Client: The target is a DUF285 domain-containing protein from Vibrio, possibly just one domain of it: IMIDNEQLYLVVNNQLIRNPDYWQNFLDGNIKLCTSKVTDMSELFAKHEYFNQNISQWDTSRVTNMNDMFKGAKRFNQDLSSWNVLRVTTHQHFAKDSALTPESLPLFNH

The starting design is an 83-residue minibinder: NNETITDAQYPLVYAQAEEVAAQFEAVKAEIIRLFGKGRSGKSVLHQADTEEEQAAFSALVRRYTQLLRRFRYLEGLLDRHNQ

Folding the sequences together gives this model.
């Protein structure tokens, strides 16, 4: 028996990205997320110790809050330097206890 | 999960997995039909702007999730029996 498990590419906002069905399906690799409408990414990967999917293509252009986004994401080491973070106003502990290197961090500007 | 099934149960579980797979594909097709937008060979679900559209969208995603979890459970029973 086979299902066609080609991933759905789902548009999310602040509410839907945190909806347990959307979020867990994304973590399990069953869907991809279009994040262009998201403004708050705080804590999304906090304490997700094994998460290391490539999300460098996420649209972050409207995000204002990235506090604790990867705090405790111990294995996460993807290159986020291409992220548009021009609207990010707060990013406390963004990479604390993650595997992100200085070269892979977004270029936070104020 | 260590749960097993007997040889007599196997074809019944197989038929149930086929039905769940069909329901899963139907829900996936409905999401694409109602909310899909083409983009460089990928379907991008348009986030509905009204509360009614958002509720319908979320309900279909919830059903998708439930069917996928149930399919993987049944698939696991079948796979362990074949080992």
């Amino acid at each position: 028996i086979m299902i066609d498990n080609e991933q759905l590419y789902l548009v999310v906002n602040n509410q839907l990205i945190r909806n347990p069905d959307y979020w867990q399906n994304f973590l399990d690799g069953n869907i991809k997320l279009c994040t262009s409408k998201v403004t708050d990414m705080s804590e999304l990967f906090a304490k997700h110790e094994y998460f290391n999917q490539n999300i460098s293509q996420w649209d972050t252009s409207r995000v204002t809050n990235m506090n604790d986004m990867f705090k405790g994401a111990k294995r996460f080491n993807q290159d986020l330097s291409s992220w548009n973070v021009l609207r990010v106003t707060t990013h406390q502990h963004f990479a604390k206890d993650s595997a992100l290197t200085p070269e892979s961090l977004p270029l936070f500007n104020h | 999960n260590n749960e097993t099934i007997t040889d007599a149960q196997y074809p019944l579980v197989y038929a149930q997995a086929e039905e769940v797979a069909a329901q899963f594909e139907a829900v996936k097709a409905e999401i694409i039909r109602l909310f899909g937008k083409g983009r460089s060979g990928k379907s991008v679900l348009h986030q509905a702007d009204t509360e009614e559209e958002q509720a319908a969208f979320s309900a279909l995603v919830r059903r998708y999730t439930q069917l996928l979890r149930r399919f993987r459970y049944l698939e696991g029973l079948l796979d362990r029996h074949n080992q």

What does the site look like?

Consultant: The binder's first helix lies against target I1, I3, D4 and L8. A binder strand pairs with the target strand at Y9 and V11, and the second helix reaches target D21, Y22 and N25. All structures and effects here are computed rather than measured, with each effect resting on a model's assessment of the predicted interface.

Client: With the start as our reference, the first step is A21->E. This first-helix alanine just grazes target I1 and I3.

Consultant: The swap is expected to hurt. No reliable pose emerges, so there are no new contacts to read. A charge may be unwelcome beside those isoleucines.

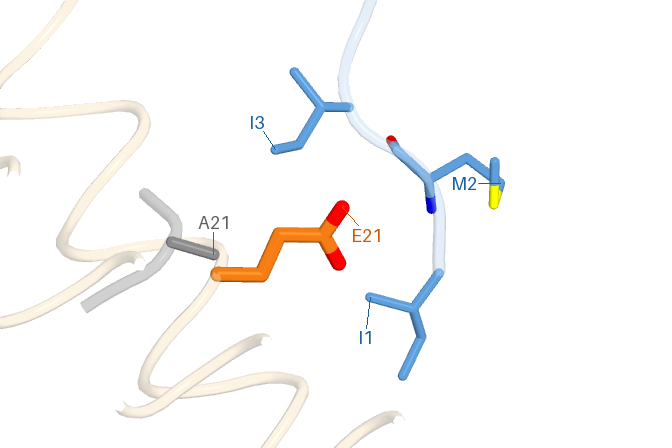
Binder A21->E near target I1, M2 and I3, with the old side chain gray, the new one orange and target residues blue. Only one of the repeated predictions is pictured each time, with dashes for its possible hydrogen bonds; only those that persist from model to model count as bonds in the text.

Client: What about L45->W? This strand leucine makes backbone hydrogen bonds with target Y9 and V11 and rests against target L10.

Consultant: Predicted affinity decreases. The tryptophan lies against target L8 and lacks those backbone bonds, suggesting that its bulk disturbs the strand pairing.

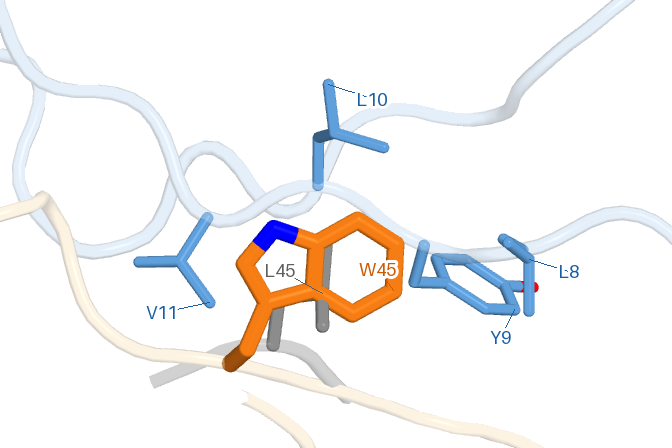
Binder L45->W beside target L8, Y9, L10 and V11.

Client: In the second helix, T65 hydrogen-bonds to target N25. What does T65->G do?

Consultant: It is predicted to stabilize the complex, and this variant becomes the reference. Glycine only brushes target N30, but binder V61 now settles against target N25. Removing the side chain may let the helix fit more closely, outweighing the lost hydrogen bond.

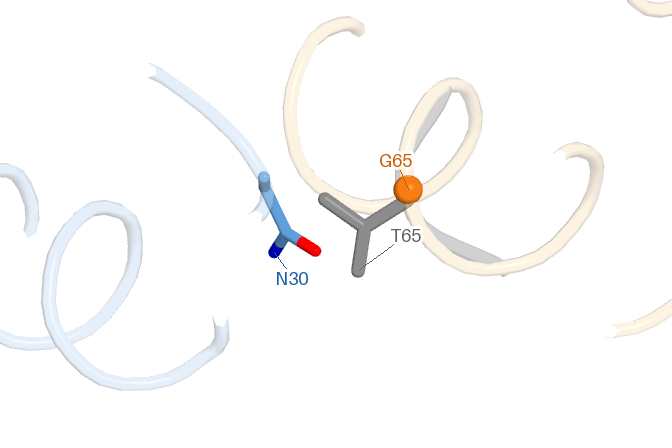
Binder T65->G near target N30, with the old binder overlaid on the new pose.

Client: And E25->D, where the first-helix glutamate hydrogen-bonds to the backbone of target D4?

Consultant: The predicted effect is neutral, so the reference stays. Aspartate makes the same bond, and its shorter reach seems sufficient.

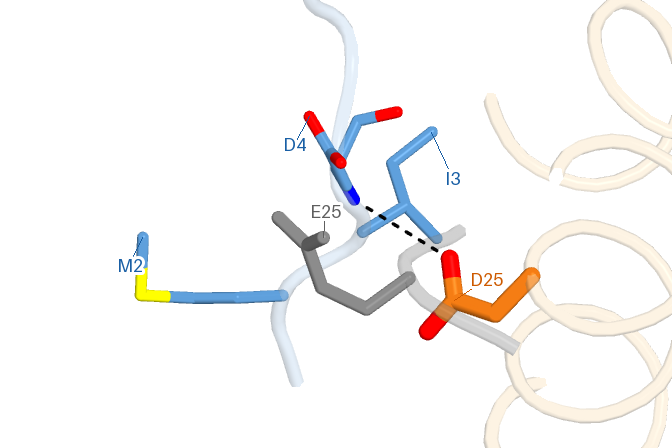
Binder E25->D alongside target M2, I3 and D4.

Client: V44, on the strand, lightly contacts target Y9 and V11. How does V44->L fare?

Consultant: The modelled interaction is about as strong as before. Leucine makes a backbone hydrogen bond with target Y9, and binder V61 meets target D21, but these bring no clear advantage. We keep valine.

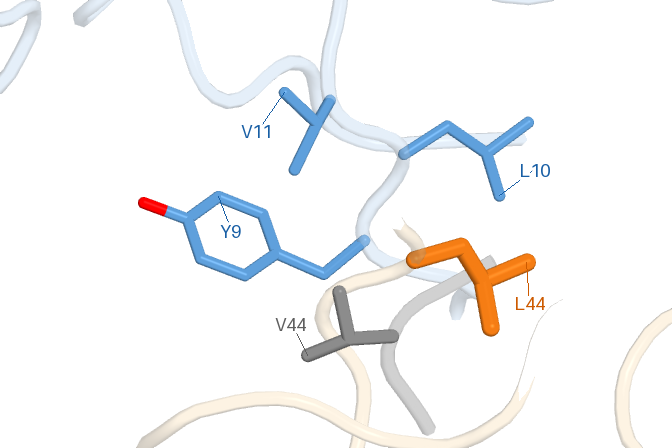
Binder V44->L with target Y9, L10 and V11.

Client: The next step is Y64->D. The tyrosine, in the second helix, leans on target L8.

Consultant: That is predicted to destabilize the complex. Aspartate hydrogen-bonds to target N30, and the first helix picks up contacts with target N5 and E6. However, binder K28 loses its hydrogen bond and salt bridge to target D4, and binder S43 its backbone pairing with target Y9. A small charged group is probably a poor substitute for a ring next to leucine.

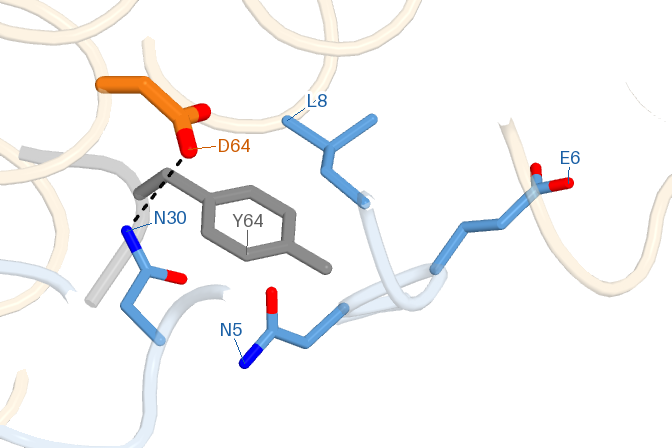
Binder Y64->D among target N5, E6, L8 and N30.

Client: Y14 in the first helix sits against target I1. What happens with Y14->I?

Consultant: Predicted affinity holds about level, and the swap is not kept. Isoleucine only skims target I1. Binder H46 gains contact with target L10, while binder S43 trades its backbone bond to target Y9 for packing. The ring at position 14 appears dispensable.

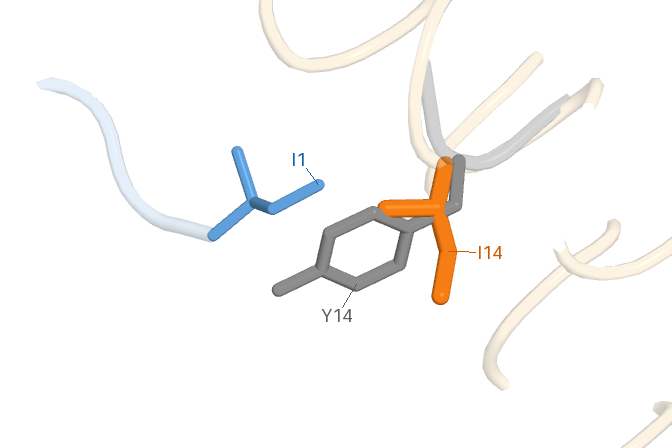
Binder Y14->I beside target I1, with the old binder superimposed on the new pose.

Client: One turn along, A17 has a glancing contact with target I1. What about A17->R?

Consultant: The modelled interaction gets weaker. Arginine finds no lasting partner, binder Y14 and E18 both leave target I1, and binder K28 loses its hydrogen bond to target D4. The long, charged side chain may disturb how the target's N-terminus lies along the helix.

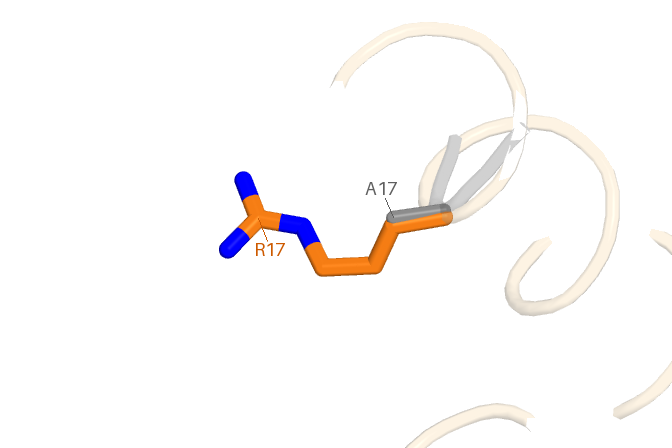
Binder A17->R, with the old binder overlaid on the new pose and no target residue near enough to draw.

Client: K28, also in the first helix, has a salt bridge with target D4 and a hydrogen bond to its backbone. How does K28->N compare?

Consultant: It is expected to make little difference, so lysine stays. Asparagine has only faint contact with target D4 and L8. Binder L45 gains target V11, while binder I32 loses target L8 and binder S43 its backbone bond to target Y9. The salt bridge does not seem essential.

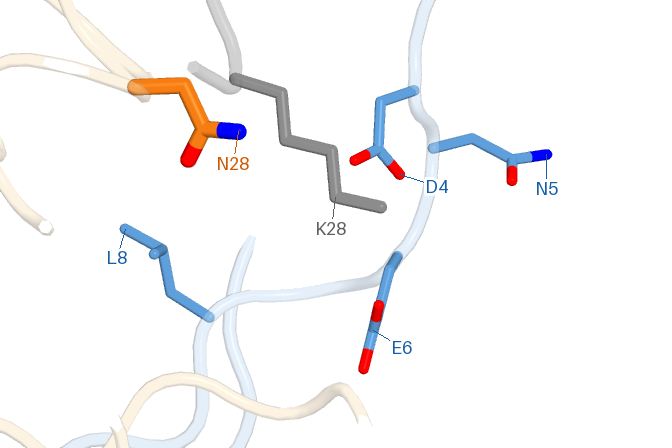
Binder K28->N near target D4, N5, E6 and L8.

Client: And R72->K? This second-helix arginine only just reaches target N5.

Consultant: Predicted affinity is essentially unchanged, as is the reference. Lysine has no consistent target contact, and the backbone bond from binder S43 to target Y9 drops out. The arginine probably contributes little in this pose.

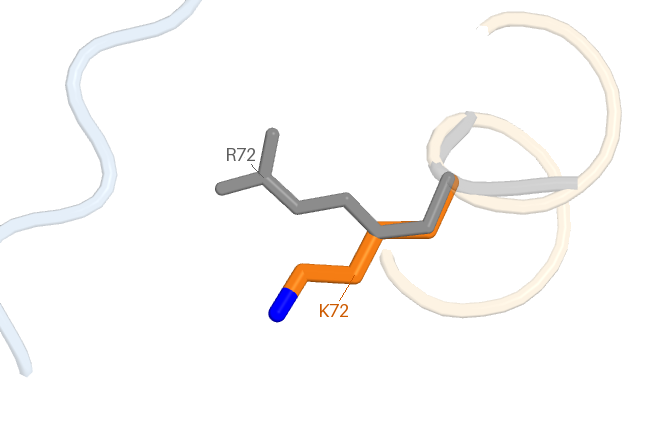
Binder R72->K, with the old binder laid over the new pose and no target residue close enough to show.

Client: Back to A21 and its light contact with target I1 and I3: what does A21->W do?

Consultant: The predicted effect is negative. Tryptophan presses against target I3, and contacts appear elsewhere with target V11 and N30. But binder E18, F24 and E25 lose their hold on target I1, I3 and D4, respectively. Since glutamate also fares poorly, position 21 seems to need a small side chain.

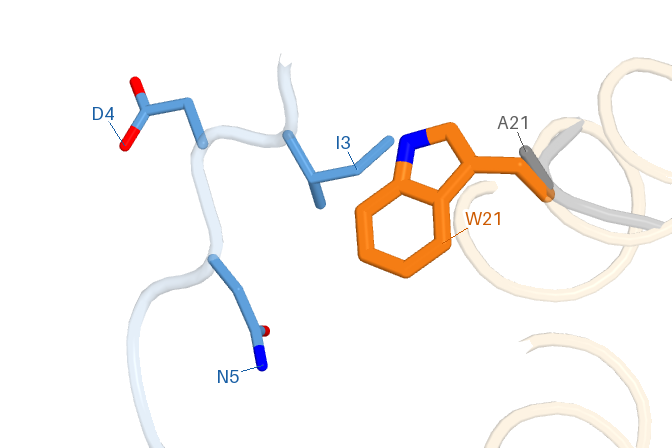
Binder A21->W by target I3, D4 and N5, with the old binder superimposed on the new pose.

Client: V61 in the second helix nestles against the target's N25 and I31. What about V61->H?

Consultant: Predicted affinity decreases. Histidine contacts target Y22 and makes a hydrogen bond from its backbone to target N25, while the binder's own I31 comes away from target L8. A compact, nonpolar side chain may fit here better than a polar ring.

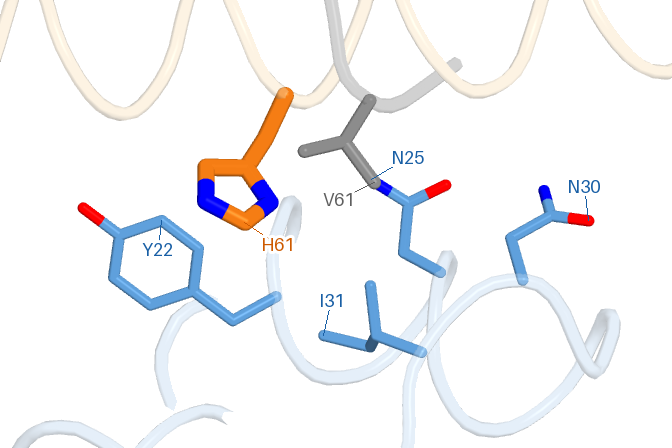
Binder V61->H amid target Y22, N25, N30 and I31.

Client: Earlier in that helix, Q54 grazes target Y22. How does Q54->I turn out?

Consultant: The modelled interaction gets neither clearly stronger nor weaker. Isoleucine meets target L16, and binder Q47 hydrogen-bonds to target K37, but added contacts need not mean a better design. Glutamine stays.

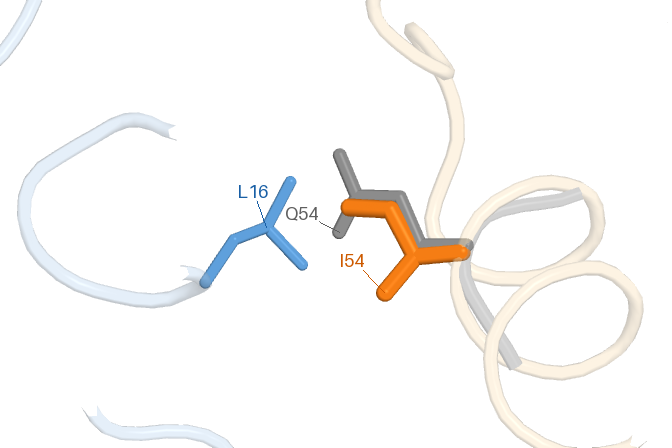
Binder Q54->I next to target L16, with the old binder overlaid on the new pose.

Client: F71, in the second helix, lies against target I1 and I3. What follows from F71->L?

Consultant: This swap is predicted to destabilize the complex. Leucine keeps no dependable contact and the pose shifts, with binder E18, F24 and E25 losing contacts to target I1, I3 and D4. The larger ring likely helps hold the target's N-terminal segment in place.

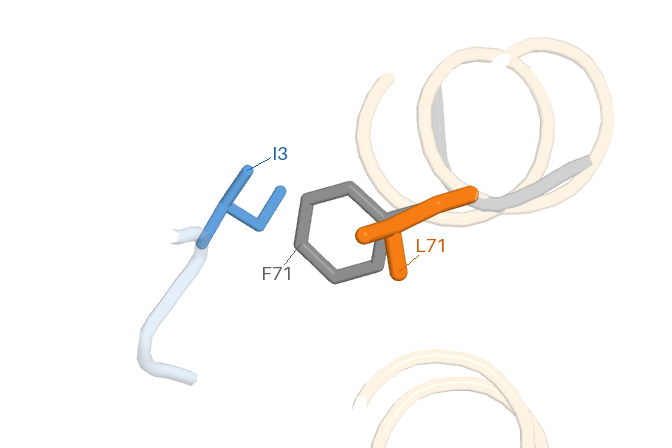
Binder F71->L near target I3, with the old binder laid over the new pose.

Client: Farther along, L78 brushes target I1. What about L78->R?

Consultant: It is expected to hurt. Arginine does not engage the target, and binder Y14 and F71 both lose target I1. As at position 17, a long charged residue may unsettle this hydrophobic cluster from its edge.

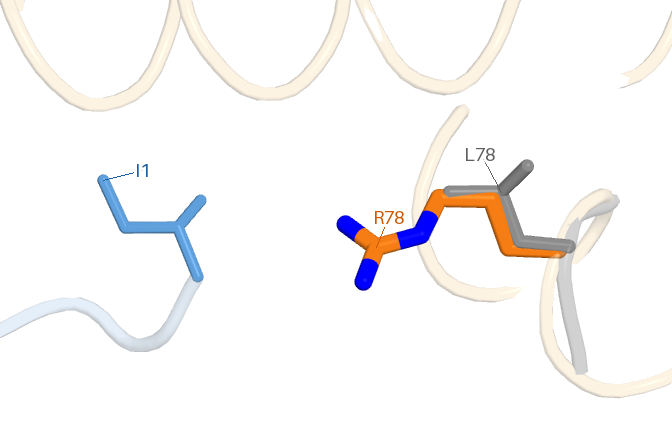
Binder L78->R near target I1, with the old binder superimposed on the new pose.

Client: Q66, also in the second helix, has no regular target contact. What does Q66->K do?

Consultant: The modelled interaction gets weaker. Lysine has no regular partner either, and the contacts do not explain the result. The reference still carries only T65->G.

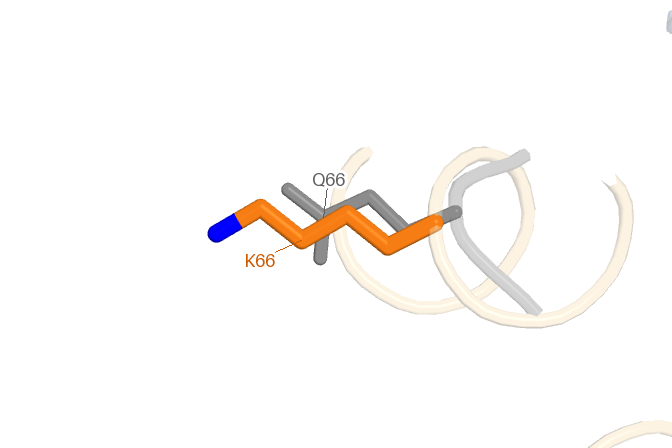
Binder Q66->K, with the old binder overlaid on the new pose and no target residue within drawing range.

Client: On the strand, H46 makes slight contact with target L10. How does H46->V fare?

Consultant: Predicted affinity increases greatly, making this the new reference. Valine sits against target L10 and forms backbone hydrogen bonds with target Y9 and V11. Binder K42 pairs with the backbone of target Q7, binder R39 forms a salt bridge with target E6, and binder K28 also contacts that glutamate. Binder K28 gives up its salt bridge to target D4, and binder S43 its backbone bond to target Y9. Valine's beta-branched shape favors strands, so it plausibly promotes a better-aligned pairing.

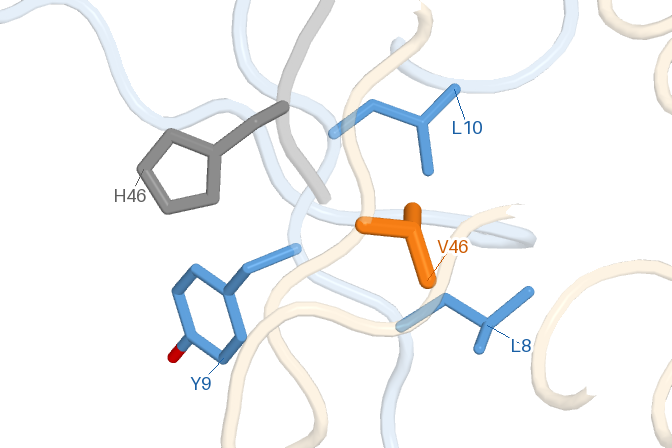
Binder H46->V beside target L8, Y9 and L10, with the old binder laid over the new pose.

Client: F57 in the second helix rests on target L10 and Y22. What about F57->L?

Consultant: The predicted effect is positive, and the swap joins the reference. Leucine keeps target Y22 but not L10, and binder S58 switches its hydrogen bond from target Y22 to D21. Binder L45 and V61 lose contact with target Y9 and L10, respectively. The smaller side chain may let the helix settle more comfortably, though the contacts alone do not establish that.

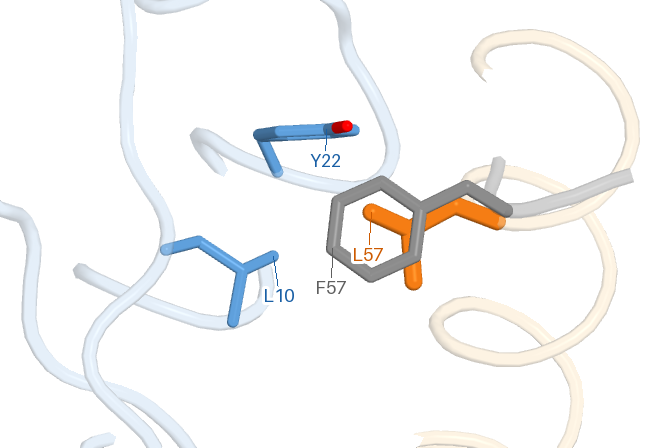
Binder F57->L with target L10 and Y22.

Client: Which design comes out best overall?

Consultant: The one carrying H46->V/F57->L/T65->G. Its modelled interaction is far stronger than the start's, and its interface is predicted with confidence: NNETITDAQYPLVYAQAEEVAAQFEAVKAEIIRLFGKGRSGKSVLVQADTEEEQAALSALVRRYGQLLRRFRYLEGLLDRHNQ

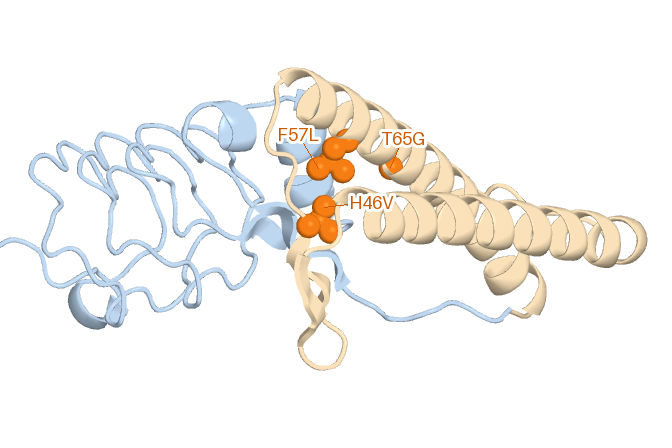
The whole final complex, with the target pale blue, the binder pale orange and the side chains changed by H46->V/F57->L/T65->G as orange spheres.

Client: So what does this target want from a binder?

Consultant: The predictions favor, above all, a well-paired strand. Binder K42, V44 and V46 make backbone bonds along target Q7, Y9 and V11, and valine at 46 also covers target L10. At binder position 45, leucine is preferred to tryptophan.

They also favor hydrophobic cover for the target's N-terminal stretch: binder F71 and Y14 on target I1, binder F24 on target I3, and binder I31 and I32 on target L8. Keep the ring at 71 and a small residue at 21, and avoid arginine at 17 and 78.

Opposite the target's helix, compact side chains do best in the models: leucine at 57, valine at 61 and glycine at 65. Smaller is not always better, since tyrosine is preferred to aspartate at 64. Lysine at 66 is disfavored for unclear reasons.

Salt bridges from binder R39 and R62 to target E6 and D21 complete the modelled interface, though no step tests them directly. The swaps tried at 14, 25, 28, 44, 54 and 72 change little, so the predictions favor getting the strand and helices to fit over simply adding contacts.